The starting design is a nanobody of 122 residues, and the modelling cannot say with confidence how it sits on its target, a SPASM domain-containing protein from Streptococcaceae. All structures and binding effects here are computational predictions, not experimental measurements.

Target sequence: MTGFTKITKIYNISDLRKLEEKVRRYLLDNKIDNFNFSVEGCFYFTAFPELIEEGKNLSEFENMYFGCRAKHTKMEILSNGDVLPCIAFLGEKHTSNAFHQTLAEIWKNDSNYTEVREFKTENKDCLKCSMLRICEGGCYPKLQRTLNPNFTKDKTCQL

Starting nanobody: QVQLQESGGGLVQAGDSLRLSCTTSGSSIIVEIGGWFRQAPGEEREFGASISRGGRTYYADSVKGRFTISRDNAKNTVYLQMNSLKAEDTAVYYCAALVFFLDYGFRQGLYWGQGTQVTVSS

Predicted complex (target, then binder):
């Protein structure tokens, strides 16, 4: 049922921060201490620039854990042996397969990995954004489906 | 499940020091950023300090020079050394952690502790 979750409403990242703050205020005001709440997402950290000093707090190695994990720290292997940098690449034409290639060969040479690692945003808002080093323009597979990926801003971005 | 536990709060006199600790527990996690926010009665939650896994730090102007954040990566613990405390430092102090999960979907999330009270009497 891959089509059922067709996005009909996209929340930007600042909306998610506001929602989290409201939920935490409600829990505090009502003395609820047995419920855990979190927001999880690849780019949610951009809602908290004060935590990361706009990326200045990070070494190059630490930067690999922010933004798109598909570039540096992630490999999805499907039951049929297909290898994806991230599940968002599902259905891509040139998918490597672990039954025919070593994982090291795929990691180094797979075109999906090469494309996501080489992607550079040229969007004017992104180029002047203090978070550019760790966000890098947002979700590459989502942007790749647009007419002008390098110039399109990720729709979840509040800027 | 990720849990953050603060400790080290209490009642002190102006000019005193306190050291807060925040330990993050969870299976197969990396705490990339640890930090402290605080919330005084009737106020919004305010950023205090943060530290990366590599040791880089950032401080709000209101605490710079008086507070020192540090971390022990082996224990997943972040510390806030608070010196020269003032009455206006009275607040509930919340630790925060930006956590990455290595073994389940490679998710990331921001997690908060329940808070520890710091009261500075003049």
């Amino acid at each position: 049922m891959t089509g059922f979750t067709k996005i009909t409403k996209i929340y930007n990242i600042s909306d998610l921060r506001k929602l989290e703050e409201k939920v935490r205020r409600y829990l505090l005001d009502n003395k609820i201490d047995n419920f855990n709440f979190s927001v999880e997402g690849c780019f949610y950290f951009t809602a908290f620039p004060e935590l990361i000093e706009e990326g200045k707090n990070l070494s190059e190695f630490e930067n690999m854990y922010f933004g798109c994990r598909a570039k540096h720290t992630k490999m999805e292997i499907l039951s049929n042996g297909d290898v994806l940098p991230c599940i968002a690449f599902l259905g891509e034409k040139h998918t490597s397969n672990a039954f025919h290639q070593t994982l090291a060969e795929i990691w180094k040479n797979d075109s999906n990995y090469t494309e996501v690692r080489e992607f550079k945003t040229e969007n004017k808002d992104c180029l002047k954004c203090s978070m550019l080093r760790i966000c890098e323009g947002g979700c590459y597979p989502k942007l790749q489906r647009t007419l002008n990926p390098n110039f399109t801003k990720d729709k979840t971005c509040q800027l | 499940q990720v849990q953050l536990q603060e400790s080290g709060g209490g009642l002190v006199q102006a000019g005193d020091s306190l050291r807060l600790s925040c330990t993050t527990s969870g299976s197969s996690i990396i705490v990339e950023i640890g930090g402290w926010f605080r919330q005084a009665p009737g106020e919004e939650r305010e950023f205090g300090a943060s530290i990366s896994r590599g040791g880089r730090t950032y401080y709000a102007d209101s605490v710079k020079g008086r507070f020192t954040i540090s971390r022990d990566n082996a224990k997943n613990t972040v510390y806030l050394q608070m010196n020269s405390l003032k009455a206006e430092d009275t607040a509930v102090y919340y630790c925060a952690a930006l956590v990455f999960f290595l073994d389940y979907g490679f998710r990331q999330g921001l997690y908060w502790g329940q808070g520890t009270q710091v009261t500075v009497s003049s």

Residues are numbered sequentially along each chain, not by an antibody scheme. Every substitution is in the binder, and each mutant is made from, and compared with, the best design so far.

Does Q108F hurt or help binding? Q108 lies in CDR3 and has no reliable contacts to report.

Prediction: It helps. The binder now settles into a pose with F108 against target F45, probably because an aromatic ring suits that nonpolar surface. Q108F is carried forward.

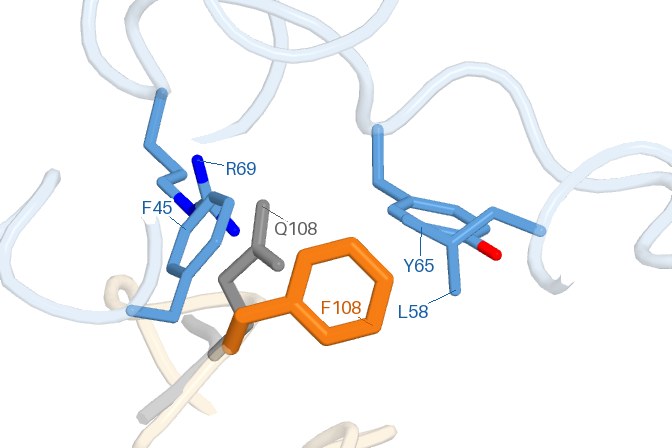
Q108F near target F45, L58, Y65 and R69, with the old side chain gray, the new one orange and target residues blue. Throughout, dashed lines are the polar contacts of just the one model drawn; the discussion ignores those that don't recur across predictions.

Is binding gained or reduced with R56I and F108L? R56, in CDR2, grazes target N57 and E60, while F108 rests on target F45.

Prediction: Greatly reduced, and the placement becomes uncertain. Leucine may be a poor substitute for the ring at 108, but R56I could also be responsible.

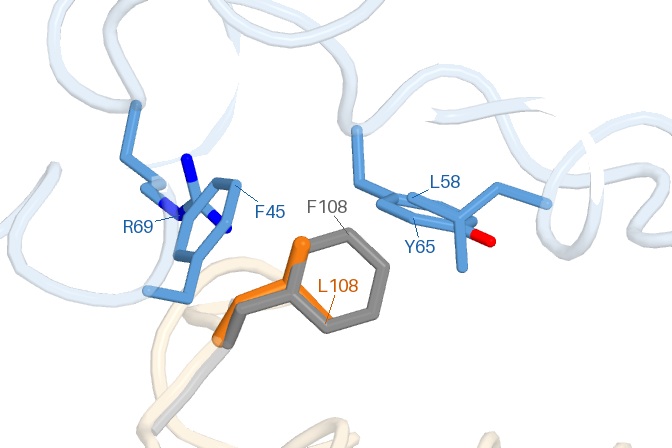
F108L beside target F45, L58, Y65 and R69.

Does R53G give a stronger binder, a weaker one or no change? R53, in CDR2, only brushes target E60.

Prediction: A weaker binder, with no dependable pose. So light a contact hardly explains this, though losing a positive charge near the glutamate may contribute.

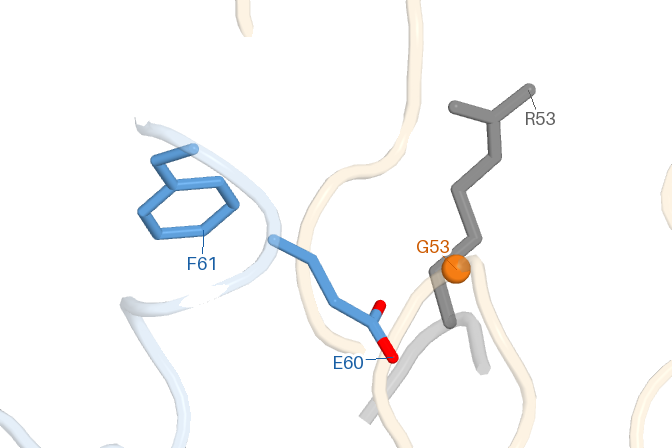
R53G with target E60 and F61.

Does G35N hurt or help? G35, in CDR1, makes marginal contact with target L51.

Prediction: It hurts badly, and the binder no longer docks convincingly. There may be too little room here for a side chain, particularly a polar one next to leucine.

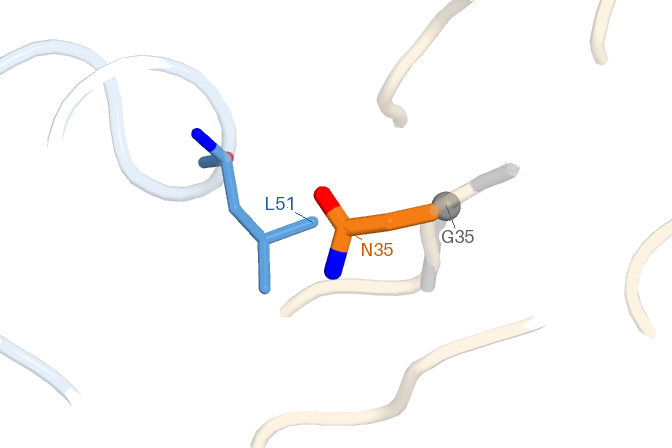
G35N next to target L51.

Is binding gained or reduced with G34F, L98Y, R107L and L110Y? G34, in CDR1, skims target L51. In CDR3, L98 meets target F45, R107 target R69, and L110 target Y44 and F48.

Prediction: Sharply reduced, with no clear placement. Three added rings could crowd the interface, although the individual effects cannot be separated.

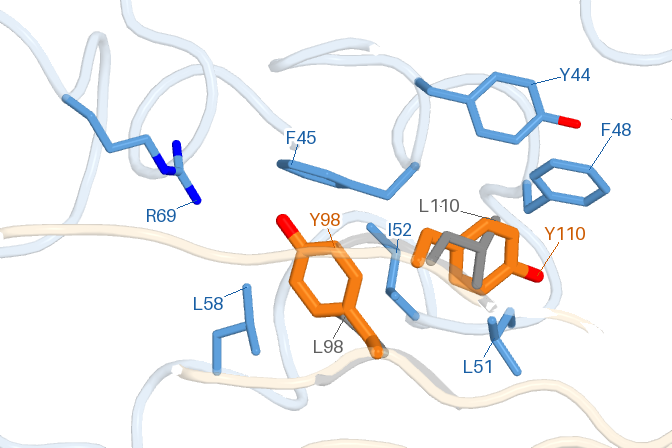
L110Y and L98Y among target Y44, F45, F48 and L51.

Do S50L and R53K make the binder stronger, weaker or no different? In CDR2, S50 lies against target L51 and hydrogen-bonds to its backbone, and R53 grazes target E60.

Prediction: Weaker, and the pose is in doubt. Leucine cannot make the serine's hydrogen bond, which is a plausible cause, though R53K may matter too.

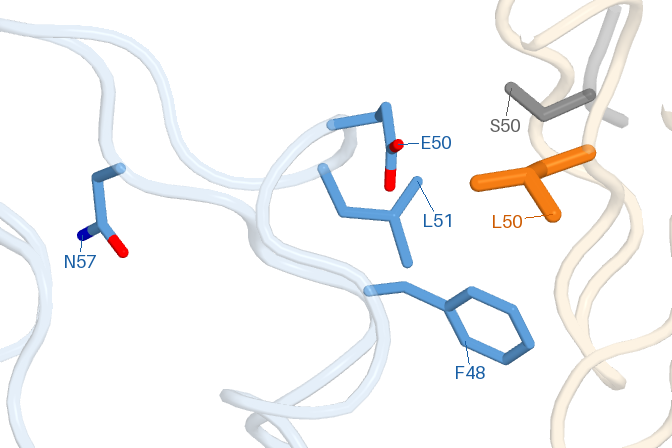
S50L near target F48, E50, L51 and N57.

Does L98Y alone hurt or help? The leucine sits against target F45.

Prediction: It hurts greatly, leaving no trustworthy pose. Tyrosine's bulk and hydroxyl may fit poorly in this nonpolar spot. This substitution could by itself account for the earlier loss in the mutant that included it.

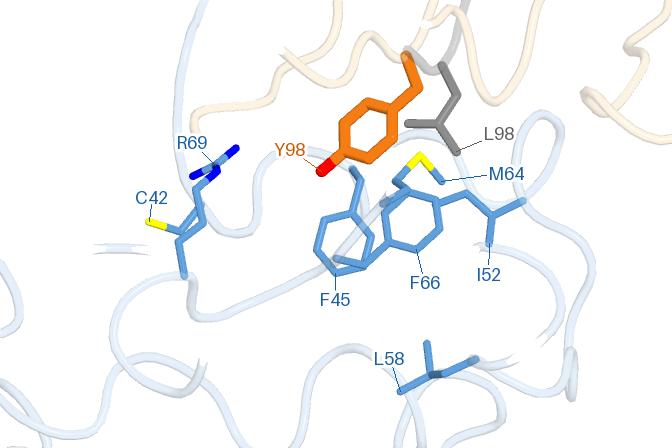
L98Y with target F45, I52, L58 and F66.

Is binding gained or reduced with S50G, L98P, F100H and F108N? S50 hydrogen-bonds to the backbone of target L51, L98 and F108 both contact target F45, and F100, in CDR3, leans on target Y65.

Prediction: Much reduced, and the docking is unresolved. The mutant gives up a hydroxyl and much nonpolar surface, and proline may distort the base of CDR3. No single cause stands out.

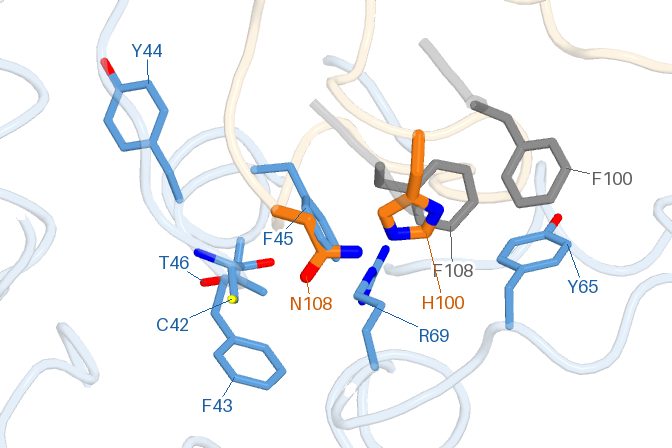
F108N and F100H near target Y44, F45, Y65 and R69.

Where does L98S belong: stronger, weaker or unchanged? It replaces the leucine touching target F45 with a small polar residue.

Prediction: Far weaker, without a settled pose. Since both serine and tyrosine do poorly, this site seems to favor a medium-sized, wholly nonpolar side chain.

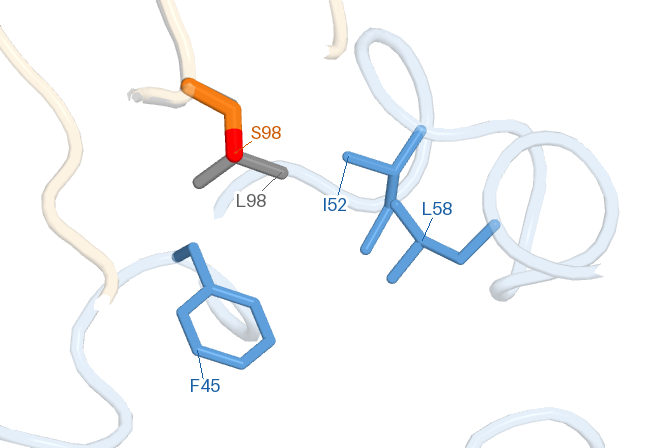
L98S beside target F45, I52 and L58.

Do R56S and F106S hurt or help? R56 lightly touches target N57 and E60, and F106, in CDR3, rests on target C42.

Prediction: They help. S56 sits against target N57 and S106 against target Y65. Binder I33 gains target L58 and binder F108 gains target F66, while binder Y111 loses target S38. Smaller side chains may let the loops settle closer, though neither substitution is tested alone. Both are carried forward.

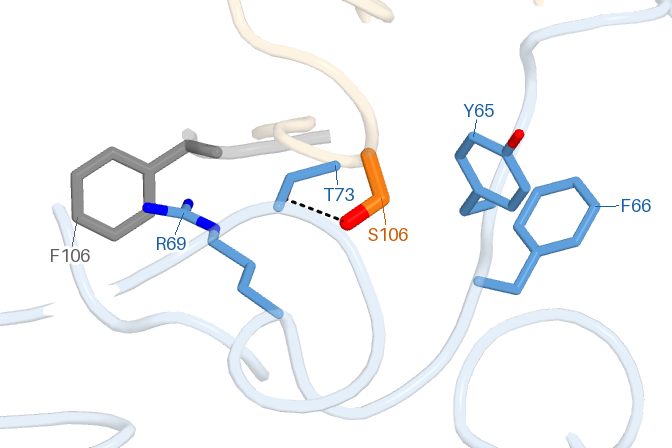
F106S with target Y65, F66, R69 and T73.

Is binding gained or reduced with L98F, G105Q, R107N and F108Y, all in CDR3? L98 contacts target F45, G105 brushes target T73, R107 lies against the like-charged target R69, and F108 touches target F45, F66 and I134.

Prediction: Greatly reduced. The pose shifts, with F98 on target F45 and F66, and Y108 on target F66 and in a backbone hydrogen bond with target G41. Q105 finds no steady partner, and N107 only grazes target R69. Binder E32 and I33 lose target L58, and binder R45 loses target E21, so the new contacts apparently cost more elsewhere than they bring.

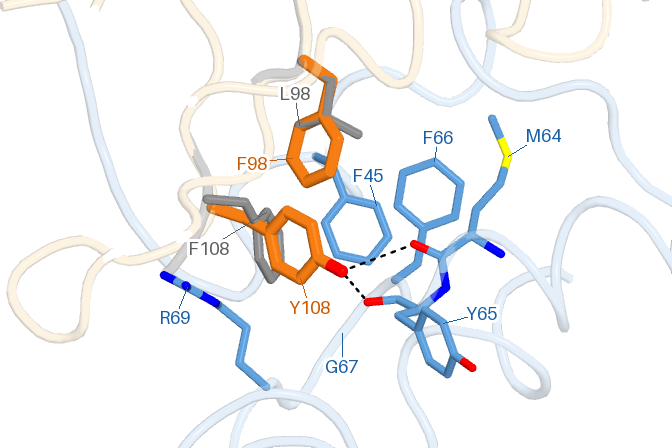
F108Y and L98F among target F45, Y65, F66 and R69.

Does F100S give a stronger binder, a weaker one or no change? F100 lies against target M64 and Y65.

Prediction: A weaker binder. S100 makes no lasting contact and the pose moves. Binder S106 gains a backbone hydrogen bond to target R69, but binder E32 and I33 leave target L58. In this setting, little seems to make up for the ring's lost packing.

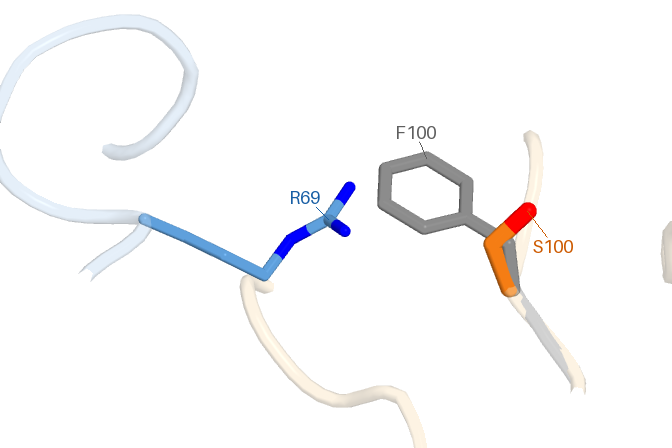
F100S near target R69.

Do E32Y and F108Q hurt or help? E32, in CDR1, touches target L58 and hydrogen-bonds to the backbone of target S59. F108 contacts target F45, F66 and I134.

Prediction: They hurt. Y32 reaches target F61, M64 and F66, while Q108 hydrogen-bonds to the backbone of target C42 and F66. Binder S52 gains a hydrogen bond to target E60, and binder L98 gains target F66. However, binder I33, R107 and L110 lose target L58, R69 and F45, respectively. Lost packing may outweigh the gains, but the contacts leave this unclear.

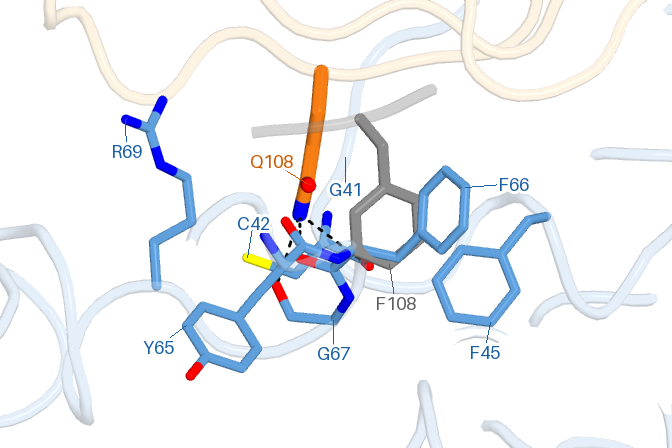
F108Q with target C42, F45, F66 and R69.

Is binding gained or reduced with G105D, S106G, F108Y and Y111F? These CDR3 residues touch the target lightly at T73 (G105) and E40 (Y111), and more fully at Y65 (S106) and at F45, F66 and I134 (F108).

Prediction: Heavily reduced, with no reliable placement. Removing one glycine and adding another might reshape the loop, but the cause is not isolated.

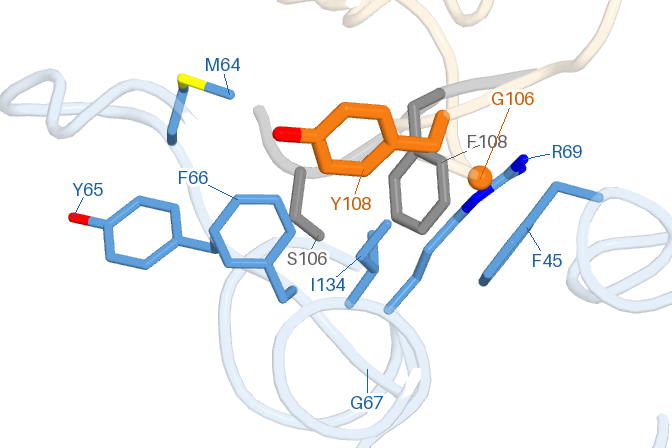
F108Y and S106G near target F45, Y65, F66 and I134.

Do E32Y, I33P, F100S and F108Q make the binder stronger, weaker or no different? E32 contacts target L58 and S59, and its CDR1 neighbor I33 contacts target L51, I52 and L58. F100 rests on target M64 and Y65, and F108 on target F45, F66 and I134.

Prediction: Far stronger, in a shifted pose. Y32 lies against target I52, E62 and F66, while P33 has no steady contact. S100 hydrogen-bonds to target R69 and the backbone of target Y65. Q108 pairs backbone to backbone with target G41 and also hydrogen-bonds to the backbone of target G67.

Elsewhere, binder I30 gains target F66 and binder Q39 gains target L28, although binder R45 nears the like-charged target R17. Binder F47 loses target L51, binder S50 loses its hydrogen bond there, and binder Y58 loses target E53.

Three of these substitutions appeared in weaker mutants. Proline may shape CDR1 so that they work together, but I33P is never tested alone, so the credit goes to the combination. All four are carried forward.

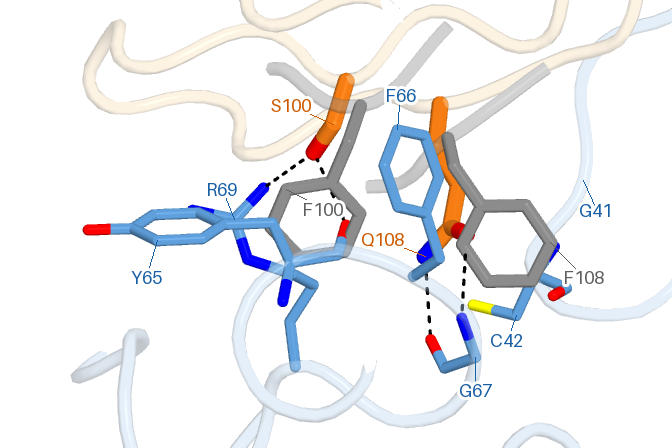
F108Q and F100S among target G41, Y65, F66, G67 and R69.

Do Y32N, S56R, D103G and Q108Y hurt or help? Y32 contacts target I52, E62 and F66, S56 skims target E53 and N57, and D103, in CDR3, has no regular partner. Q108 hydrogen-bonds to the backbone of target G41 and G67.

Prediction: They hurt severely, and the pose becomes uncertain. Losing the ring at 32 and the amide at 108 are plausible causes, though neither is isolated.

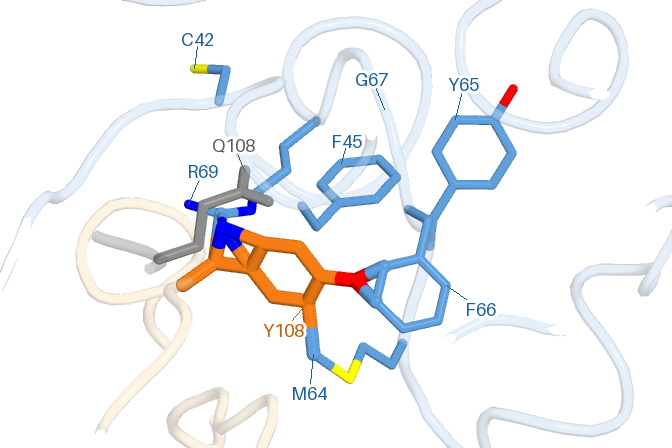
Q108Y beside target C42, F45, F66 and G67.

Is binding gained or reduced with R53Y, R107Y, Q108Y and Y111T? R53 brushes target F61 and E62, R107 forms a salt bridge with target E40, and Q108 bonds to target G41 and G67. Y111 touches target S38 and hydrogen-bonds to target E40.

Prediction: Greatly reduced, with no convincing pose. The loss may reflect disruption of the polar network around target E40 and G67.

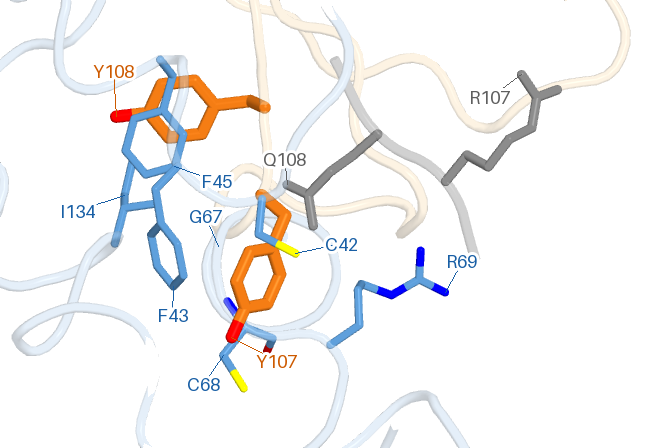
Q108Y and R107Y near target C42, F45, G67 and R69.

The best design overall carries E32Y, I33P, R56S, F100S and F106S, with position 108 back to its original glutamine. Its modelled interface is confident, and it is predicted to bind far better than the start.

Final nanobody: QVQLQESGGGLVQAGDSLRLSCTTSGSSIIVYPGGWFRQAPGEEREFGASISRGGSTYYADSVKGRFTISRDNAKNTVYLQMNSLKAEDTAVYYCAALVSFLDYGSRQGLYWGQGTQVTVSS

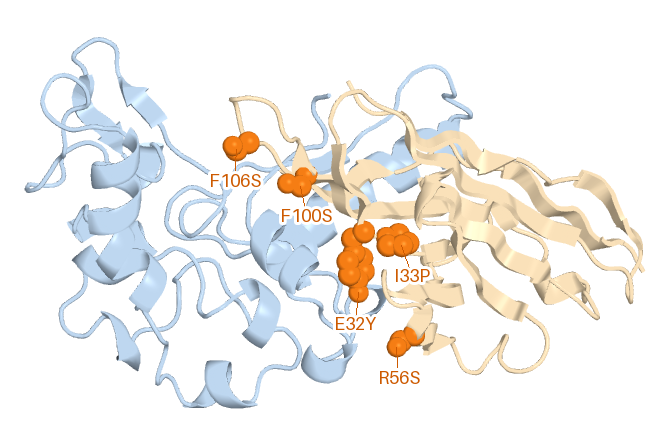
The whole final complex, with the target pale blue, the binder pale orange and side chains that differ from the start as orange spheres.

The predictions favor a binder that covers the target's nonpolar patches. Binder L98 meets target F45, I52 and F66, with binder I30 and Y32 also on target F66. Binder F37, L110 and W112 gather around target F48. Aliphatic and aromatic side chains suit these sites, and leucine is the favored choice at 98.

They also favor hydrogen bonding along the target's S38 to E40 strand and nearby loops. Binder Q108 and L110 pair with the backbone of target G41 and V39, binder R107 and Y111 supply a positive charge and a hydrogen bond to target E40, and binder S100 reaches target Y65 and R69. The framework adds salt bridges, from binder E44 to target R25 and from binder R45 to target E20 and E21.

The substitutions to avoid on these predictions are L98Y, L98S, G35N and R53G, each harmful alone in an earlier design. Every mutant with tyrosine at 108 also does poorly, though always alongside other changes. Serine at 100 and glutamine at 108 are favored only in the combination with Y32 and P33, so those positions are best judged together.